# Editing a nanobody against Actin-binding Rho-activating protein

A phenylalanine at the head of an acid-rich loop is the landmark of this site on Actin-binding Rho-activating protein, offering a nonpolar surface among charged neighbors.

Target sequence: MRGKDAHAHIGKEMEELCLVIRNTGKKEQDGQVRITFKQLFDRYVTISNKLVGVLLRARKYGLVDFEGEMLWQGKDDSVVITLFEDKDYPGIS

Starting nanobody: QVQLVESGGGLVQPGGSLRLSCVASGFTVSTYRMNWFRQAPGKEREFVAGVYGASGRTYYADSVKGRFTVSRDDAKNTVYLQMNSLKPEDTGVYYCKRLSTYYTPSLWGQGTQVTVSS

The predicted pose of the binder on its target:
């Protein structure tokens, strides 16, 4: 049970992230939703202080994409985050 | 319209190598999640590897890590799967898949046969 609870927590944060990006970002012509790091950070001020950590985990699971190994407020404000909307398995090993 | 065409399959001895290609037309591969799957006779399709988005980050099934490399040539709109140290259990039909997005359904190629046998 304990491992399942921890896993459910991680999944919930990533699920919330995807919902926020979908609702705040722009649905673009290629069928993907995109948002800048600054826009997402500003929206997350009222949600939690874990945005970068959740973004890195979500990318690890193939749910979002963005350039760079890390995201720094200020320096990376213009980095575009792409949401992969779909429920298809992302190819998790 | 949109399509994926795999090639490069064949018969190879254990320990050998093959390079599969997946040429896409009608869309840009670098904005999508692109996967390789394989299917042995009588078994379900299983994930092998993927290359996703502008970053080109790659993902691998545990059974192929260290032996297979997925890559992408954006100028040719093509996804590759380099398969080294091939084993008989790697035998199957290999499919390229564009994963779905909010607006677009997933897309499968027709597959290319890989046979690893003495």
């Amino acid at each position: 049970m304990r491992g399942k609870d921890a896993h459910a927590h991680i999944g919930k944060e990533m699920e919330e992230l995807c919902l926020v990006i979908r609702n705040t970002g722009k649905k673009e012509q290629d069928g993907q939703v995109r948002i800048t790091f600054k826009q997402l950070f500003d929206r997350y001020v009222t949600i939690s202080n874990k945005l970068v950590g959740v973004l890195l985990r979500a990318r690890k699971y193939g749910l979002v994409d963005f350039e760079g190994e890390m995201l720094w407020q200020g320096k990376d404000d213009s980095v575009v985050i792409t949401l992969f909307e779909d429920k298809d398995y992302p190819g998790i090993s | 319209q949109v399509q994926l065409v795999e090639s490069g399959g064949g018969l190879v001895q254990p320990g050998g190598s093959l390079r599969l290609s997946c040429v896409a037309s009608g869309f840009t591969v670098s904005t999508y999640r692109m996967n390789w799957f394989r299917q042995a006779p009588g078994k379900e399709r299983e994930f092998v590897a993927g290359v996703y988005g502008a970053s080109g980050r790659t993902y691998y099934a545990d059974s192929v890590k260290g032996r297979f490399t997925v890559s992408r040539d954006d100028a040719k709109n093509t996804v590759y799967l380099q398969m080294n140290s091939l084993k008989p259990e790697d035998t199957g039909v290999y499919y390229c898949k564009r994963l779905s997005t909010y607006y677009t359904p997933s897309l499968w190629g027709q597959g290319t046969q890989v046979t690893v046998s003495s």

The structures are computed, and each edit's effect is inferred from the modelled interface rather than measured. Numbering is sequential along each chain, not by an antibody scheme.

Initially, binder Arg33 and Tyr52 rest on target Phe84, while binder Arg33 and Ser100 bond to target Asp86. CDR2 hydrogen-bonds to target Asp65, and CDR3 lies along target Gly31. Below, residues are the binder's unless marked as the target's, and the parent is the best design so far.

## Mutant 1: leucine in place of Tyr32, lysine of Arg33, glycine of Thr101, isoleucine of Thr104

Tyr32 grazes target Asp30 and Gln32, and Arg33 salt-bridges target Asp86. Thr101 rests on target Gly31 and Gln32, while Thr104 has no steady partner.

The mutant ranks higher and becomes the parent. The pose shifts: Lys33 keeps target Phe84, Lys97 takes over the salt bridge, and Ile104 meets target Asp30. Gly101 may let CDR3 resettle, but no edit is isolated.

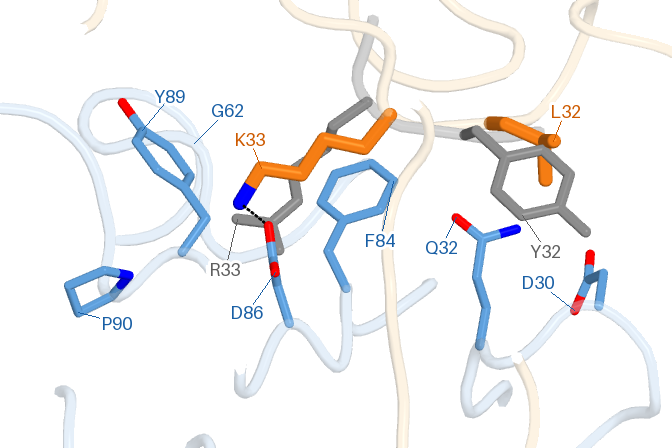
Lysine in place of Arg33 and leucine of Tyr32 near target Asp30, Phe84 and Asp86, with old side chains gray, new ones orange and target residues blue. Throughout, dashed lines are the polar contacts of just the one model drawn; the text counts only contacts that most of the models share.

## Mutant 2: valine in place of Gly53 and Ala54, threonine of Gly101

Gly53 and Ala54 skim target Asp65, and Gly101 skims target Gly31 and Glu85.

The set is predicted to be strongly deleterious, and no reliable pose emerges. The starting design accommodates Thr101, so crowding of CDR2 by the branched valines is the likelier cause.

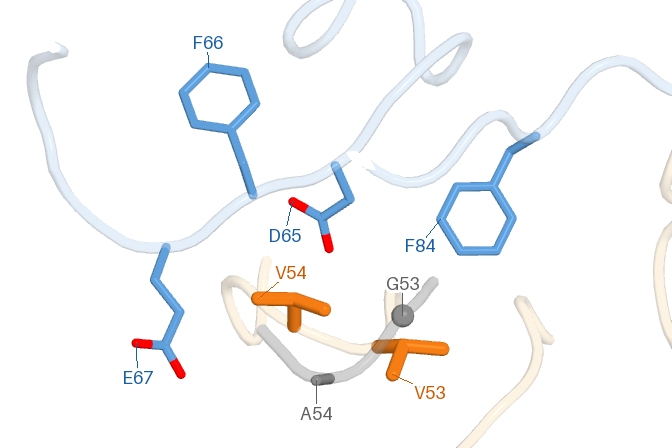
Valine in place of Gly53 and Ala54, near target Asp65 and Phe84.

## Mutant 3: glutamate in place of Gly53, aspartate of Ser55, phenylalanine of Leu99

Gly53 lies near target Asp65, which Ser55 hydrogen-bonds. Leu99 leans on target Gln32 and Asp86.

Predicted affinity is far lower, with no dependable placement. The two new carboxylates may repel target Asp65, and the ring may crowd CDR3.

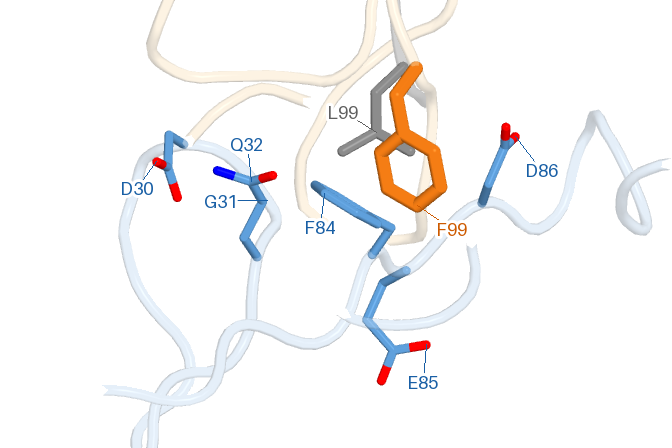
Phenylalanine in place of Leu99, overlaid on the parent's pose near target Gln32 and Asp86.

## Mutant 4: threonine in place of Ser55 and Ser106, proline of Leu99

Ser55 and Ser106 hydrogen-bond to target Asp65 and Asp88, respectively. Leu99 contacts target Gln32 and Asp86.

These edits are predicted to be helpful and carry forward. Thr55 keeps serine's bonds and adds packing against target Asp65 and Glu67. Pro99 retains target Asp86, Thr106 loses its partner, and Tyr102 gains a backbone bond to target Gly31. Both the added methyl at 55 and a stiffer CDR3 could contribute.

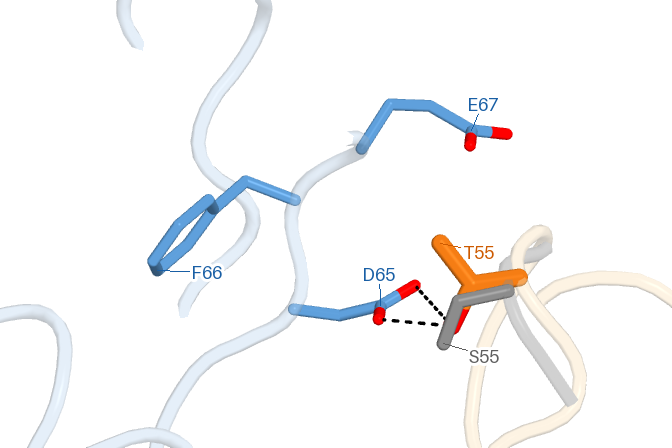
Threonine in place of Ser55, beside target Asp65, Phe66 and Glu67.

## Mutant 5: methionine in place of Thr31, threonine of Leu32 and Ile104, phenylalanine of Pro99

Thr31 hydrogen-bonds to target Asp30 and Gln32. Leu32 rests on target Asp30, Ile104 brushes it, and Pro99 meets target Asp86.

This mutant ranks far lower. In a shifted pose, Phe99 touches more of the target and Thr104 bonds to target Lys87, but Met31 has no steady partner. The new contacts apparently cannot replace those lost by CDR1.

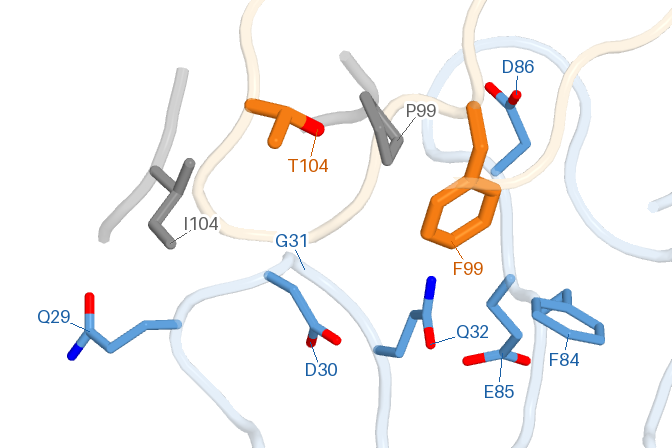
Phenylalanine in place of Pro99 and threonine of Ile104, near target Asp30, Phe84 and Asp86.

## Mutant 6: phenylalanine in place of Tyr52, arginine of Lys97

Tyr52 sits against target Gly62, Phe84 and Pro90, while Lys97 pairs with target Asp86 and Asp88.

The combination is computed to be unfavorable. Arg97 keeps both salt bridges and adds target Tyr89, while Phe52 trades target Pro90 for Asp65. Lys33 and Phe37 lose target Asp88, which may explain the cost.

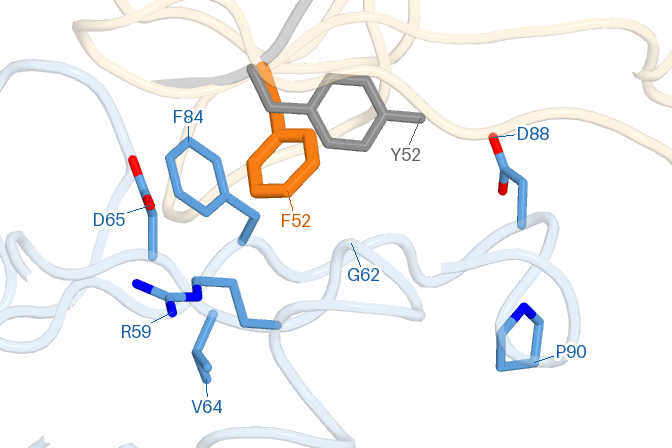
Phenylalanine in place of Tyr52, near target Gly62, Asp65 and Phe84.

## Mutant 7: arginine in place of Thr31, glutamine of Lys33, isoleucine of Arg57

Thr31 bonds to target Asp30, and Lys33 engages target Phe84, Asp86 and Asp88. Arg57 lies against target Arg59 despite their like charges.

The edits are predicted to be very harmful, leaving no trustworthy pose. Losing the Lys33 salt bridge plausibly outweighs any relief from repulsion, though the other edits may share the blame.

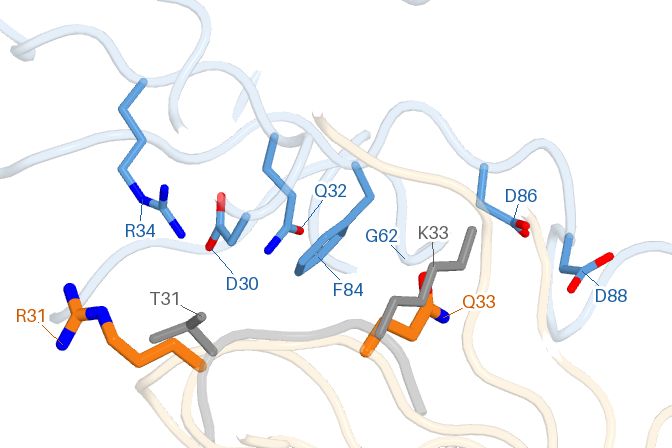
Glutamine in place of Lys33 and arginine of Thr31, overlaid on the parent's pose near target Asp30 and Asp86.

## Mutant 8: arginine in place of Tyr59 and Gly101

Tyr59 bonds to the backbone of target Arg59 and covers target Gly62 and Pro90. Gly101 grazes target Gly31 and Glu85.

Predicted affinity is much lower, and the pose is uncertain. One arginine may be repelled near target Arg59 and Lys60, while the other may overfill CDR3.

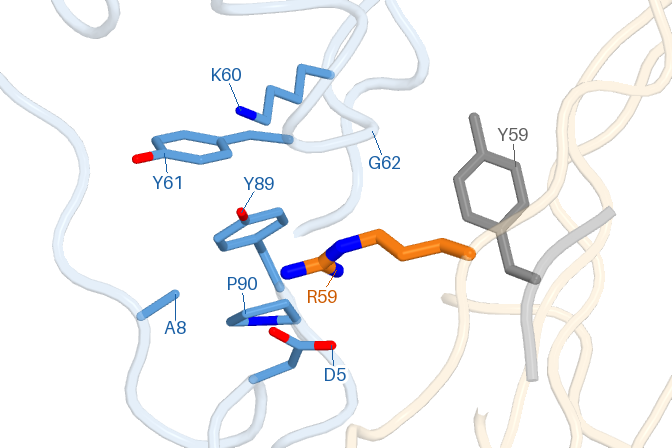
Arginine in place of Tyr59, near target Lys60, Gly62 and Pro90.

## Mutant 9: serine in place of Leu32 and Pro99, phenylalanine of Tyr102, threonine of Ile104

Leu32 and, faintly, Ile104 touch target Asp30. Pro99 meets target Asp86, and Tyr102 hydrogen-bonds to target Glu85.

The result ranks lower. Ser99 gains a bond to target Asp86 and Thr104 stays peripheral, but Ser32 loses contact and Phe102 lacks the bond to target Glu85. Either loss could matter.

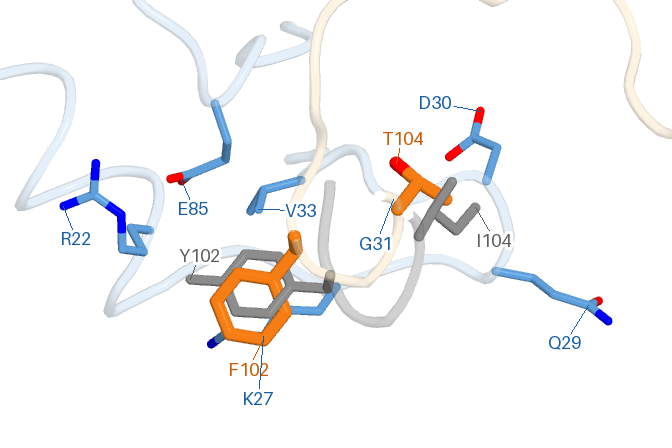
Phenylalanine in place of Tyr102 and threonine of Ile104, near target Lys27, Gly31 and Glu85.

## Mutant 10: lysine in place of Tyr52, alanine of Gly53, asparagine of Lys97, phenylalanine of Ser100

Tyr52 covers target Phe84, which Gly53 skims. Lys97 and Ser100 both bond to target Asp86.

The set is computed to be highly unfavorable and yields no reliable pose. Removing aromatic packing and salt bridges together probably costs too much.

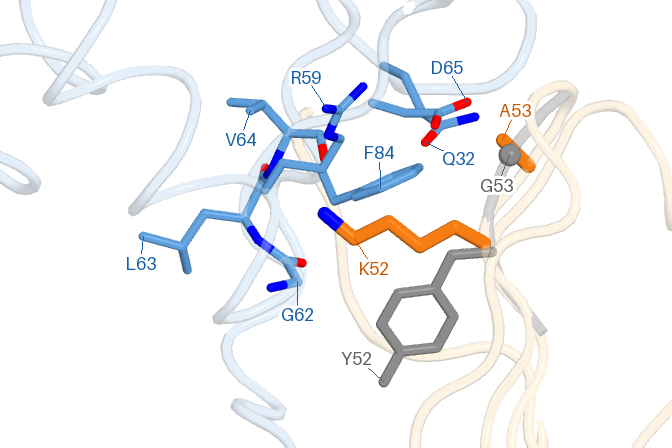
Lysine in place of Tyr52 and alanine of Gly53, overlaid on the parent's pose near target Asp65 and Phe84.

## Mutant 11: glycine in place of Pro99, tryptophan of Tyr102, leucine of Tyr103

Pro99 rests on target Asp86, and Tyr102 on target Lys27, Val33 and Glu85. Tyr103 has no steady partner.

Predicted affinity is higher, making this the parent. Trp102 lies on target Lys27 and Gly31, keeping the backbone bond, while Leu103 remains free. Gly99 only brushes target Asp86, but Ser100 gains bonds to it, perhaps because glycine frees the backbone.

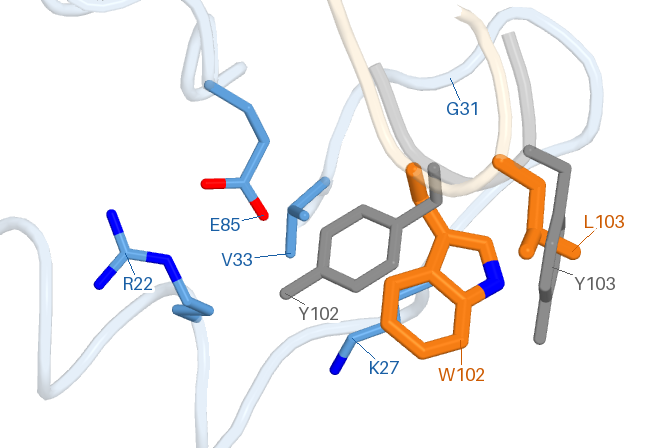
Tryptophan in place of Tyr102 and leucine of Tyr103, with target Lys27, Gly31 and Glu85.

## Mutant 12: glycine in place of Leu32, valine of Tyr52

Leu32 contacts target Asp30, and Tyr52 spans target Gly62, Phe84 and Pro90.

This pair ranks far lower. Val52 touches target Phe84 and Tyr89 but misses Gly62. Gly32 loses target Asp30, and Ala54 loses its bond to target Asp65. The smaller residues probably leave the interface underfilled.

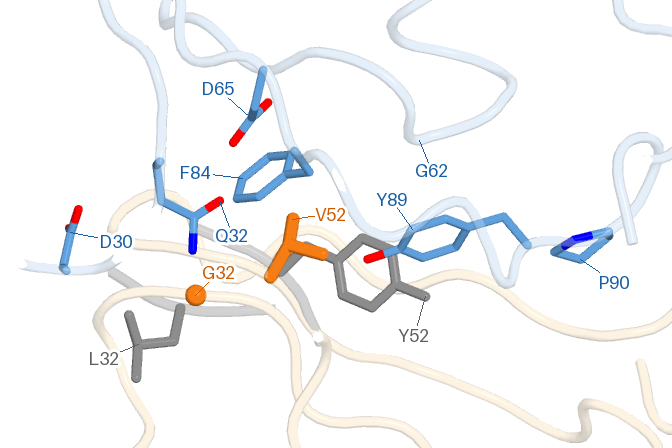
Valine in place of Tyr52 and glycine of Leu32, near target Asp30, Gly62 and Phe84.

## Mutant 13: tyrosine in place of Leu32 and Trp102, alanine of Lys33

Leu32 touches target Asp30, and Trp102 target Lys27 and Gly31. Lys33 salt-bridges target Asp86 and bonds to the nearby backbone.

The trio is predicted to be severely deleterious, with no convincing pose. Both tyrosines occur in earlier parents, which points to the missing lysine.

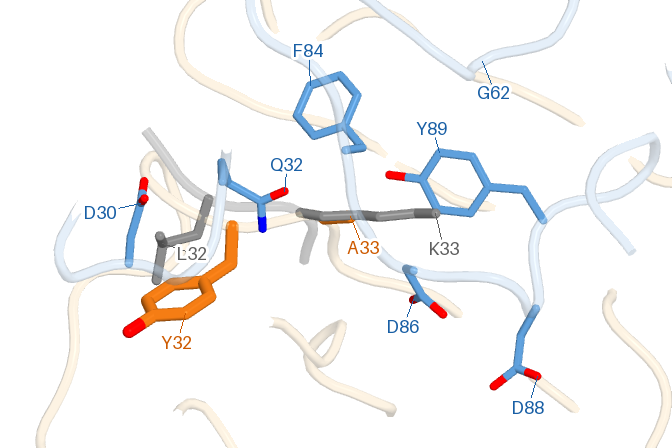
Alanine in place of Lys33 and tyrosine of Leu32, near target Asp30, Phe84 and Asp86.

## Mutant 14: arginine in place of Lys97, threonine of Ile104

Lys97 pairs with target Asp86 and Asp88, while Ile104 skims target Gln29 through Gly31.

Predicted to be beneficial, this pair is kept. Arg97 bridges to target Asp86 and lies against target Tyr89, and the shifted pose lets Lys33 bond to the target backbone at Tyr89 and Gly91. Thr104 stays marginal. Arginine's flat, charged tip may suit an acid beside a ring, but both edits also occur in lower-ranking mutants, so context probably matters.

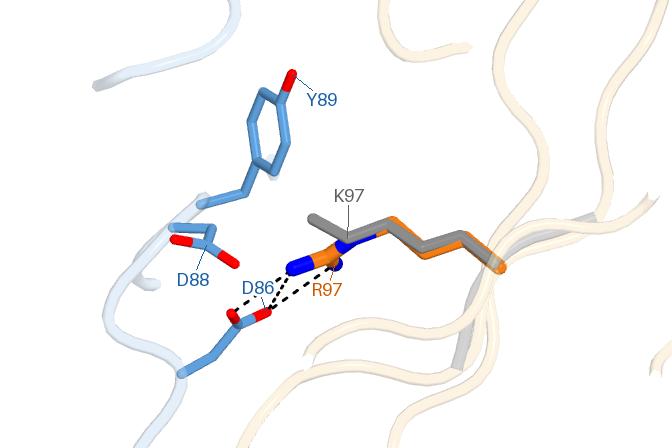
Arginine in place of Lys97 near target Asp86, Asp88 and Tyr89, with the old binder overlaid on the new pose.

## Mutant 15: tyrosine in place of Arg97, isoleucine of Ser100

Arg97 salt-bridges target Asp86, and Ser100 hydrogen-bonds to target Asp86 and Lys87.

The mutant ranks much lower. Tyr97 keeps target Tyr89 but offers target Asp86 only a neutral hydrogen bond, and Ile100 loses serine's bonds. That carboxylate is probably left poorly satisfied.

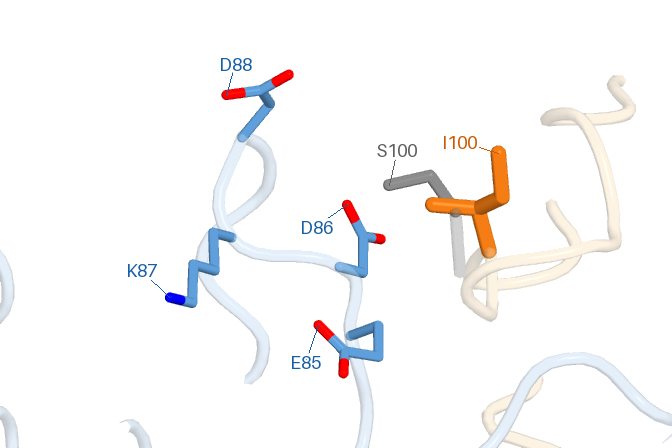
Isoleucine in place of Ser100, beside target Glu85, Asp86 and Lys87.

## Mutant 16: leucine in place of Asn35, glutamine of Thr55

Asn35 grazes target Ile92. Thr55 bonds to target Asp65 and fits against target Phe66 and Glu67.

The pair is predicted to be very harmful. The pose shifts, Leu35 brushes target Asp86, Gln55 loses threonine's bonds, and Lys33 loses its salt bridge. Glutamine may be too long, or leucine too nonpolar beside the acid.

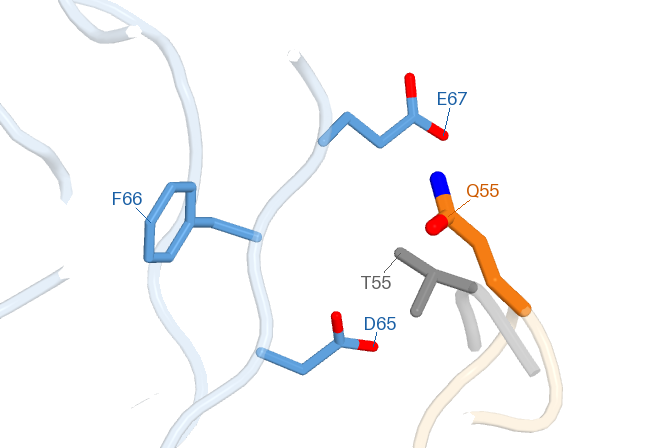
Glutamine in place of Thr55, beside target Asp65, Phe66 and Glu67.

## The final design and what the target wants

Mutant 14 is the best design, ranking far higher than the start with a confidently modelled interface. It carries Leu32, Lys33, Thr55, Arg97, Gly99, Gly101, Trp102, Leu103 and Thr106, with position 104 back to threonine.

Final sequence: QVQLVESGGGLVQPGGSLRLSCVASGFTVSTLKMNWFRQAPGKEREFVAGVYGATGRTYYADSVKGRFTVSRDDAKNTVYLQMNSLKPEDTGVYYCRRGSGWLTPTLWGQGTQVTVSS

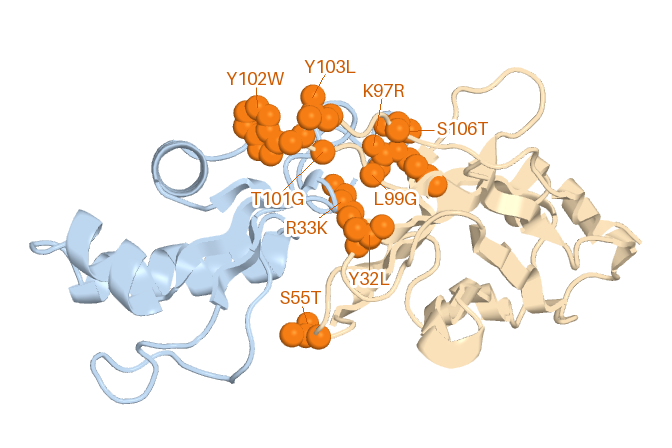
The final complex, with the target pale blue, the binder pale orange and side chains that differ from the start as orange spheres.

The predictions favor surrounding target Asp86 with positive side chains at binder positions 33 and 97 and a small hydroxyl at 100. They also favor aromatic cover: Tyr52 on target Phe84, Tyr59 on target Gly62, and Trp102 across target Arg22, Lys27 and Val33. Framework Phe37 and Trp108 meet target Tyr89, and Phe47 meets target Ile92. Short, polar Thr31 and Thr55 suit target Asp30 and Asp65, with Leu32 adding packing on target Asp30.

The predictions disfavor neutralizing 33 or 97, losing the rings at 52 or 59, putting bulk or acid at 53 through 55, and placing large side chains at 99 through 101. Because every mutant combines edits, these preferences remain inferences.